Client: The target is the regulatory protein RecX from Haemophilus ducreyi: MPKYTAVNYLIYLLSKRDYSEYDLRNKLIQKQYDTDEIEHAIQQAQLNNWQNDERYCASFIRYRSQQGIGPRRLKQELRLKGIKDYLISEQLQNTEIDWFSLAELLFEKKRPLDWNIKVKQKMWRFMLSRGFYNEHFSHLMDLEEVSKEYE

The starting binder is a nanobody: QVQLQESGGGLVQAGGSLRLSCTTSGFTDDIYWDSWFRQAPGEEREFVGEILNTRGLTRYADSVKGRFTISRDNAKNTFYLQMNSLKTEDTAVYYCARRSLEGDYSDGPEYFDPWGQGTQVTVSS

Modelled complex:
């Protein structure tokens, strides 16, 4: 016998952090609640504003960007959370986040001691893997800054 | 054991505002709802709203949505009912109560233990 009803388990999950609707639904399915019980629990959460995908998306973008994740990777991660593309695009467009400044901060944090063609290629791939577009950081590569001297 | 004590009741004119407090004593680690009920003369106790102890998740009866707000101050072990735009039909004894998250989800009074002593709110026209 489950310890919680579907509504109470959903409240338990939300007591710890925010969730997307898709993730909550999957958690309830994983616990093998009835479909009708799941839909009722989700309805209650949305009616009471305990769950809201727009709020989740905005918070996710803020949190992950502070960890050095750029907009391309944020789109991918939010799609996996079940957030619709139009909402992802709207939230990324409306954000106050300066992707150029974040890219520069990440670049400076990871700046290697030497700067040669192999290191430049590695940094370029790193910045792309973090989800930044080439336009956000290509000027940093073009400066061709002299590495600190090894003495 | 947990104990609850209401305060802040009184006489207020229709359209006015009043804030009730419920001070809690005793400690538990569990997740629980802190709730407000009210009872008008000759009526059964009626659910007003509730707040979860960990995050500020709230739920309200339809009759008070948009007019009443529940909040908490964990440093003072107190939760509040802010009542705005009061109507004469809000006249009642207001009780605070607590229930565990475990078991069936229900806002019926039989699922709540403990209860406070109650505080009178009277809204005059």

How does it sit on the target?

Consultant: Every structure and outcome here is a computed prediction, not a measurement. Numbering runs sequentially along each chain rather than by an antibody scheme.

The nanobody covers a helix near the target's N-terminus and the nearby loop residue Trp50. In CDR1, Ile31 lies against target Tyr12 and Ser15, and Trp33 against Ile11 and Trp50. CDR2 spans from Ile11 through Arg17 across to Asn48 and Trp50. CDR3 covers the stretch from Lys3 to Tyr12, with its backbone hydrogen-bonded to target Asn8. This design begins as the current lead.

Client: What does G103S do? The binder's Gly103, in CDR3, hydrogen-bonds through its backbone to target Asn8.

Consultant: The variant scores about level with the current lead and is not kept. Serine preserves the bond, which needs no side chain. Nearby, binder Glu102 loses its salt bridge to target Lys3 and meets Pro2.

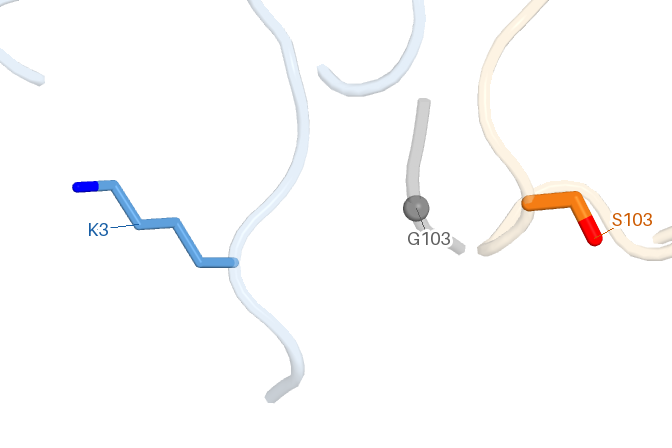
G103S beside target Lys3, with the old side chain in gray, the new one in orange and the target in blue. In every panel, a dashed line is a polar contact in that particular model; only those that persist from model to model count as bonds in the text.

Client: And T54V with L57F in CDR2? Thr54 hydrogen-bonds to the backbone of target Ser15, and Leu57 rests on Leu14 and Trp50.

Consultant: There is little change, so the current lead stays. Val54 touches Ser15 without the hydrogen bond, and Phe57 keeps leucine's partners. Binder Arg55 gains a bond to the backbone of target Arg17 but nears the target's own Arg55, a like charge. Gains and losses may cancel.

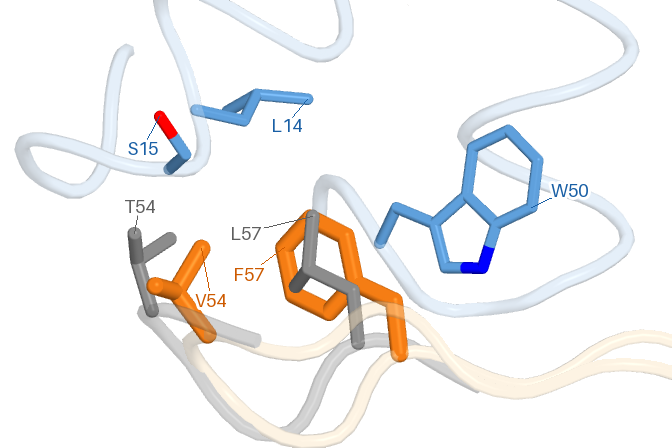
T54V and L57F with target Leu14, Ser15 and Trp50.

Client: What about Y105F? Tyr105 in CDR3 lies against target Val7, Asn8 and Ile11.

Consultant: It scores on a par with the current lead and is not adopted. Phe105 retains Val7 and Ile11 and exchanges Asn8 for Trp50, so the hydroxyl appears dispensable.

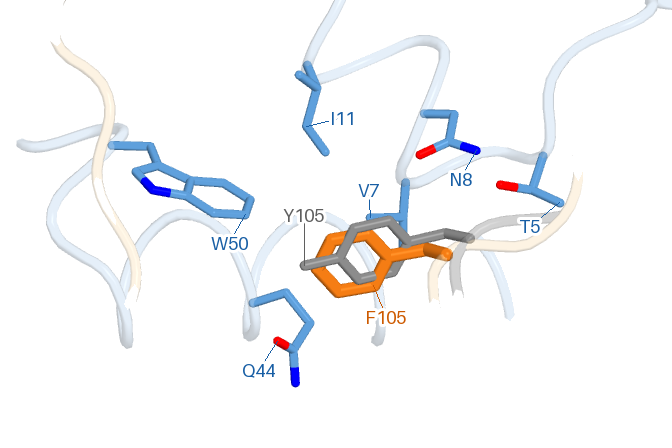
Y105F among target Val7, Asn8, Ile11 and Trp50.

Client: How does T58I with L101T fare? The backbone of binder Thr58 bonds to target Trp50. Leu101 contacts target Asn8, Ile11 and Tyr12, and its backbone bonds to Asn8.

Consultant: This pair scores far below the current lead, and the binder has no reliable placement. Threonine may cover the helix less well than leucine, but the effects of the two replacements cannot be separated.

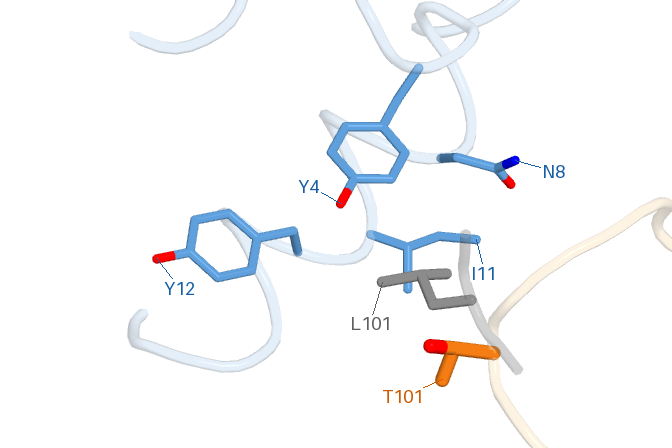
L101T with target Tyr4, Asn8, Ile11 and Tyr12.

Client: What of R55S with L101D? Binder Arg55, in CDR2, bonds to the backbone of target Leu14 and lies along Ser15, Lys16 and Arg17. Leu101 covers Asn8, Ile11 and Tyr12.

Consultant: The variant scores far below the current lead, with too uncertain a pose to read contacts from. Either losing arginine's reach or putting a charge against a largely nonpolar patch could be responsible.

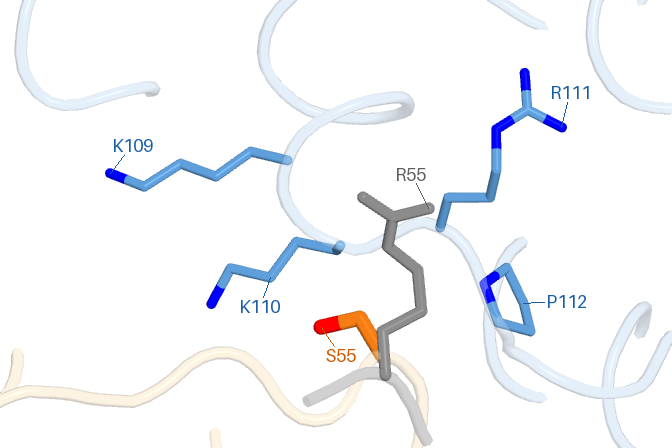
R55S near target Lys109, Lys110, Arg111 and Pro112, with the old binder overlaid on the new pose.

Client: And R55Y alone, replacing that same arginine along target Leu14 to Arg17?

Consultant: It scores far below the current lead, and no dependable pose emerges. One replacement here is enough to unsettle this design, perhaps because a rigid ring cannot copy arginine's flexible approach to the backbone at the helix end.

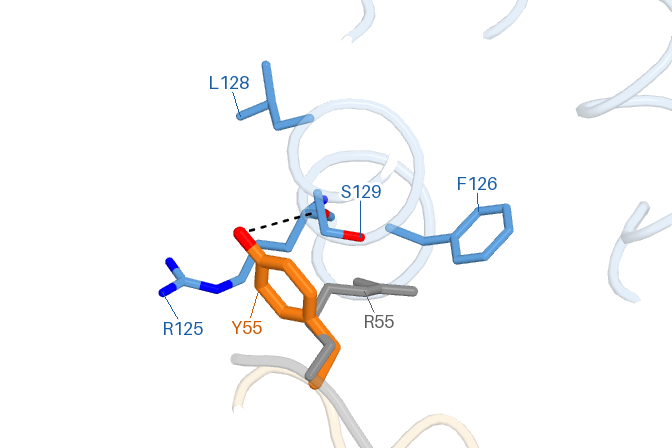
R55Y near target Arg125, Phe126, Leu128 and Ser129, with the old binder overlaid on the new pose.

Client: What happens with W33F and L57Y? Binder Trp33 touches target Ile11 and Trp50, while Leu57 touches Leu14 and Trp50.

Consultant: Together they score below the current lead. Both keep their partners, and Tyr57 adds hydrogen bonds to target Asp18 and the backbone of Trp50. However, binder Leu52 leaves Ile11 and binder Arg59 leaves Trp50. The new bonds seem not to repay the looser packing.

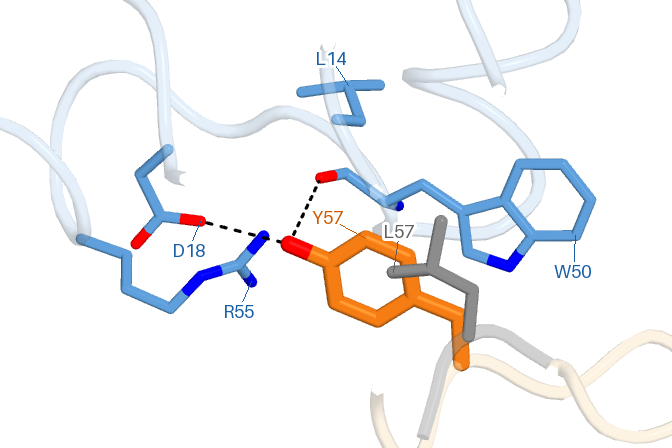
L57Y with target Leu14, Asp18, Trp50 and Arg55.

Client: How about R59T with E102I? Arg59 in CDR2 rests on target Asn48 and Trp50. Glu102 in CDR3 touches Lys3 and Tyr4, with a salt bridge to Lys3.

Consultant: That variant scores below the current lead. Thr59 hardly reaches arginine's partners, and Ile102 keeps only Tyr4. The backbone bonds from binder Leu101 and Gly103 to target Asn8 also go, so both loops probably sit less snugly.

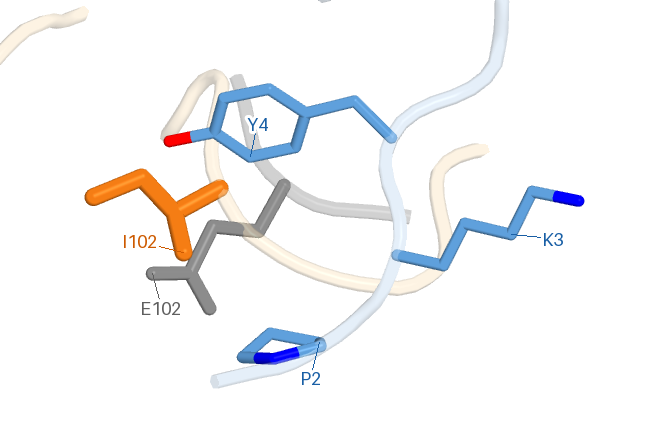
E102I with target Pro2, Lys3 and Tyr4.

Client: And R55E with G103S? Binder Arg55 runs along target Leu14 to Arg17, and Gly103 bonds to Asn8.

Consultant: They score far below the current lead, leaving the binder's position unresolved. Since G103S alone is neutral, suspicion falls on R55E. Glutamate cannot donate arginine's hydrogen bond, and the C-terminal end of a helix generally disfavors negative charge.

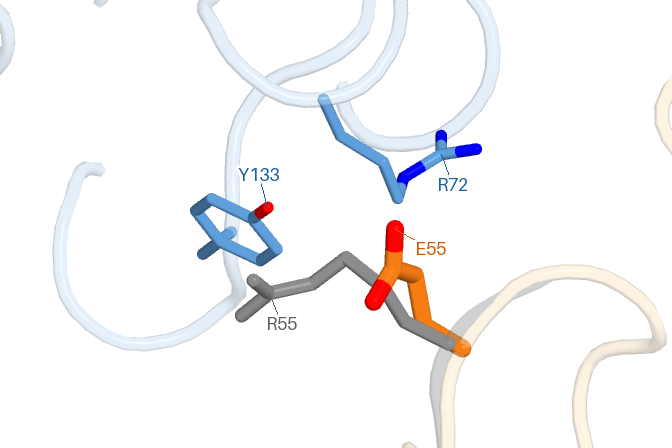
R55E near target Arg72 and Tyr133, with the old binder overlaid on the new pose.

Client: What do T54L and E102Y give? Binder Thr54 bonds to the backbone of target Ser15, and Glu102 pairs with Lys3 and touches Tyr4.

Consultant: The result scores below the current lead. Leu54 leans on Ser15, and Tyr102 on target Pro2 and Tyr4. Added bulk may be a poor trade for the polar interactions at these edges, though neither replacement is isolated.

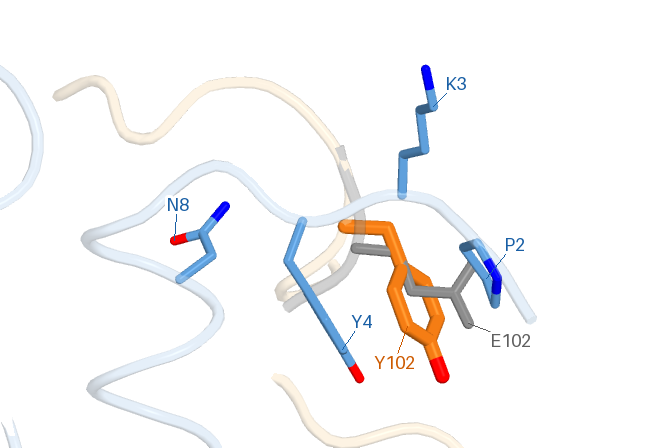
E102Y with target Pro2, Lys3, Tyr4 and Asn8.

Client: What about E102S with Y105F? Binder Glu102 contacts target Lys3 and Tyr4, and Tyr105 contacts Val7, Asn8 and Ile11.

Consultant: This variant scores above the current lead and takes its place, carrying both replacements forward. Ser102 only grazes Tyr4, while Phe105 lies against target Val7, Ile11 and Trp50. As Y105F alone is neutral, the gain presumably comes from serine or from the combination. The salt bridge appears unnecessary, and a small residue may let CDR3 settle more easily than isoleucine or tyrosine does.

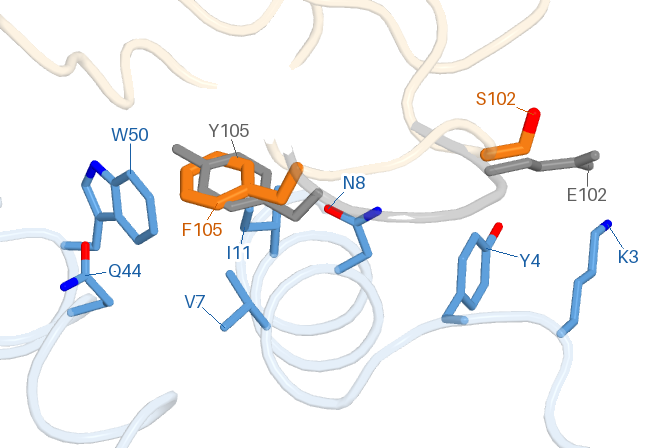
E102S and Y105F with target Lys3, Tyr4, Val7, Ile11 and Trp50.

Client: On that background, how do R55S and R59V fare? Binder Arg55 bonds to the backbone of target Leu14 and touches Ser15 and Arg17. Arg59 touches Asn48 and Trp50.

Consultant: They score far below the current lead, without a trustworthy pose. Shortening both arginines plausibly removes support from both sides of CDR2.

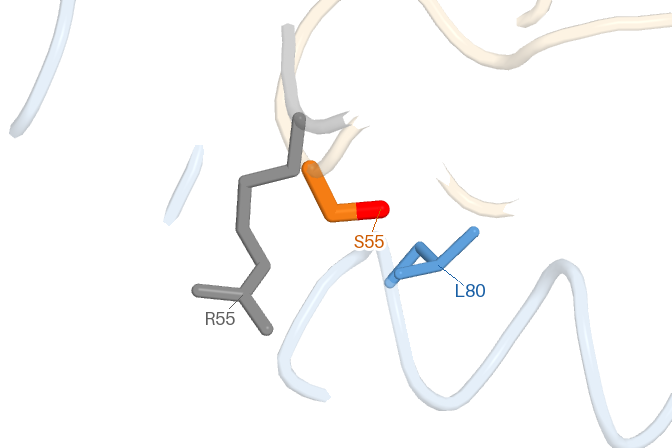
R55S near target Leu80, with the old binder overlaid on the new pose.

Client: And R55G, removing the side chain that meets target Leu14, Ser15 and Arg17?

Consultant: It scores far below the current lead, and the prediction finds no convincing placement. This design seems to rely on the arginine to locate itself on the helix.

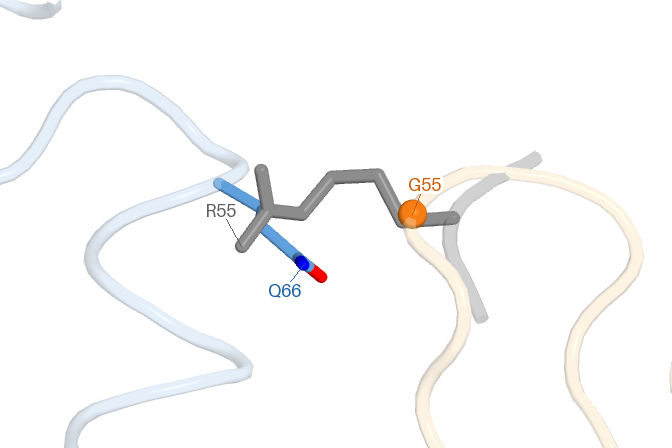
R55G near target Gln66, with the old binder overlaid on the new pose.

Client: What does L101N do? Binder Leu101 now touches target Tyr4, Asn8, Ile11 and Tyr12, and its backbone bonds to Asn8.

Consultant: It probably scores below the current lead, which stays. Asn101 bonds to the backbone of Asn8 and touches Asn8 and Ile11, but loses both tyrosines. Leucine's nonpolar surface likely suits those rings better than an amide does.

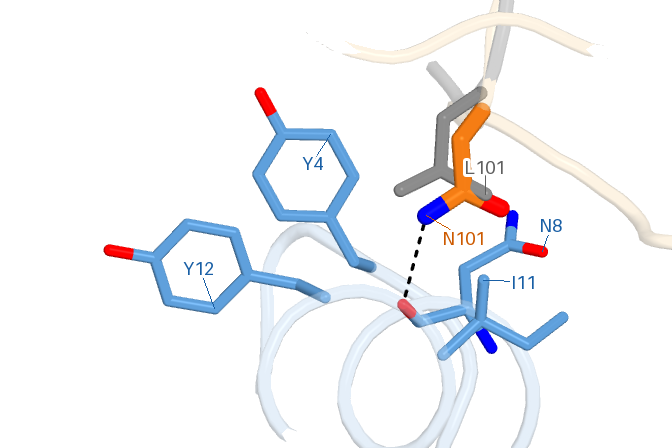
L101N with target Tyr4, Asn8, Ile11 and Tyr12.

Client: How about D104P? Asp104 in CDR3 only brushes target Asn8.

Consultant: The variant scores above the current lead and succeeds it. Pro104 has equally little contact with Asn8, so the contacts do not explain the gain. Proline restricts the backbone and might hold CDR3 in a suitable shape.

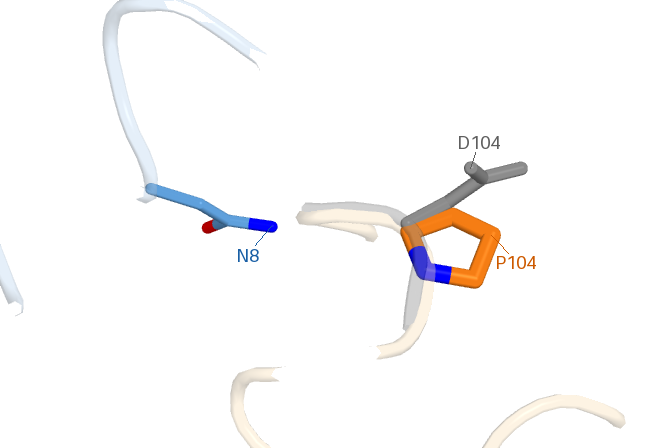
D104P beside target Asn8.

Client: What does R55G do in this design? Binder Arg55 still bonds to the backbone of target Leu14 and touches Ser15 and Arg17.

Consultant: Here it scores slightly above the current lead and is carried forward. Gly55 just skims Ser15, while binder Leu57 gains target Ile11 and Phe105 gains Gln44. Only Pro104 distinguishes this from the earlier R55G variant, so a stiffer CDR3 may make the arginine's hold unnecessary. A replacement's effect can depend on another loop.

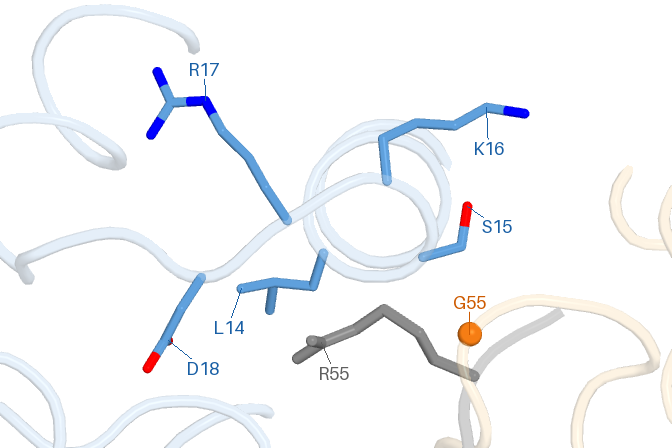
R55G with target Leu14, Ser15, Lys16, Arg17 and Asp18.

Client: And L52F? Leu52 in CDR2 rests against target Ile11.

Consultant: That scores far below the current lead. Phe52 reaches target Ile11, Tyr12 and Ser15, but the binder shifts. Its Asp30 forms a salt bridge with target Lys3, while Leu101 loses Tyr4 and Asn8, including the backbone bond. The ring is probably too large for the original arrangement.

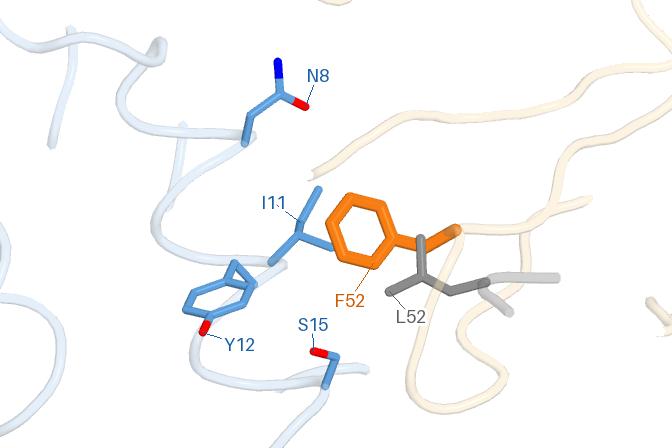
L52F with target Asn8, Ile11, Tyr12 and Ser15.

Client: What of T28S? Thr28 in CDR1 has no persistent contact with the target.

Consultant: It scores about the same as the current lead and is left out. Ser28 also stays clear of the target, which likely explains the indifference.

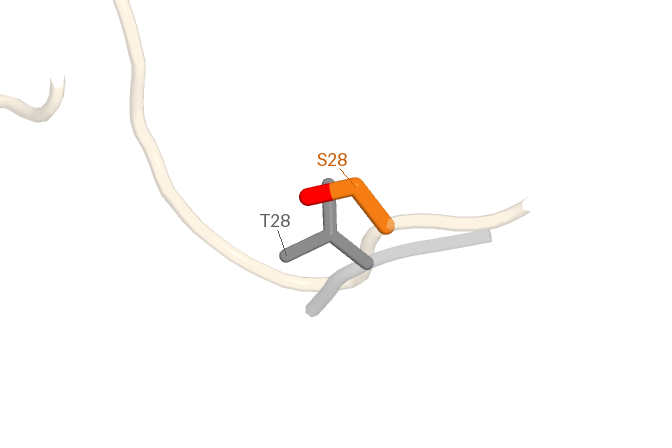
T28S, with no target residue near enough to draw.

Client: How do W33F and G103A fare? Binder Trp33 touches target Ile11 and Trp50, and the backbone of Gly103 bonds to Asn8.

Consultant: The pair scores below the current lead. Ala103 keeps the bond, but Phe33 reaches only Ile11, and binder Leu57 loses target Ile11 and Leu14. Both variants containing W33F fall behind, suggesting that the larger ring is useful, although neither isolates it.

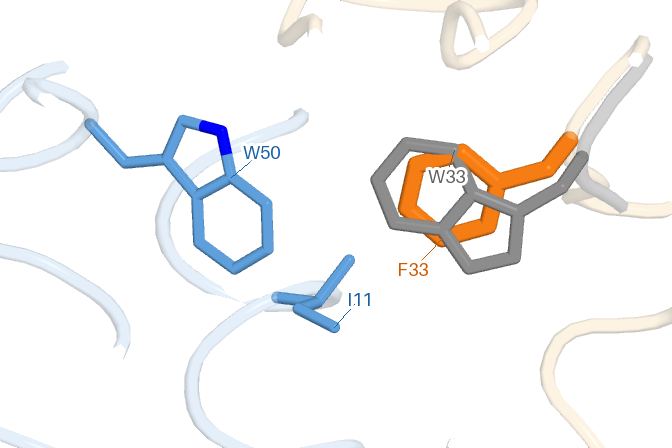
W33F with target Ile11 and Trp50.

Client: Which design is best overall?

Consultant: The one carrying R55G, E102S, D104P and Y105F. It scores far above the starting design, with moderate confidence in its predicted interface.

Its sequence is: QVQLQESGGGLVQAGGSLRLSCTTSGFTDDIYWDSWFRQAPGEEREFVGEILNTGGLTRYADSVKGRFTISRDNAKNTFYLQMNSLKTEDTAVYYCARRSLSGPFSDGPEYFDPWGQGTQVTVSS

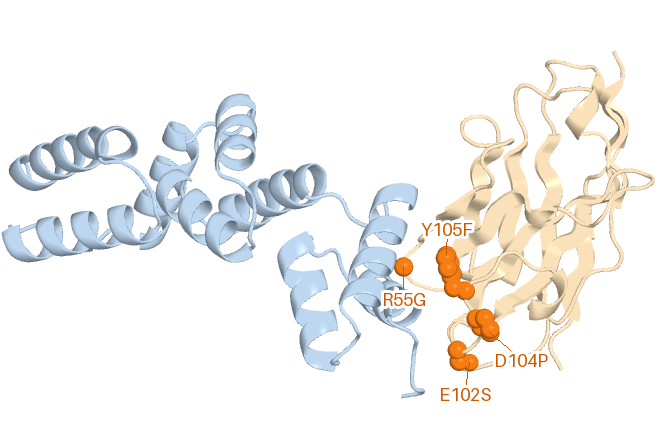
The whole final complex, with the target in pale blue, the binder in pale orange and the side chains that differ from the start as orange spheres.

Client: So what does this target want from a binder?

Consultant: The predictions favor nonpolar cover over target Ile11 and Trp50. On the binder, that means tryptophan at 33, leucine at 52, 57 and 101, and phenylalanine at 105, with Arg59 lying across target Asn48 and Trp50. Backbone hydrogen bonds complete the interface, from binder Thr58 to Trp50 and from Leu101 and Gly103 to Asn8. In CDR3, they also favor a small serine at 102 and proline at 104, though these hardly meet the target.

They disfavor a bulky ring at binder position 52 and probably polar residues at 101. Smaller side chains at 33 and 59 also look unfavorable, on the evidence of paired replacements only. At 55, they favor keeping arginine unless Pro104 is present, in which case glycine does slightly better.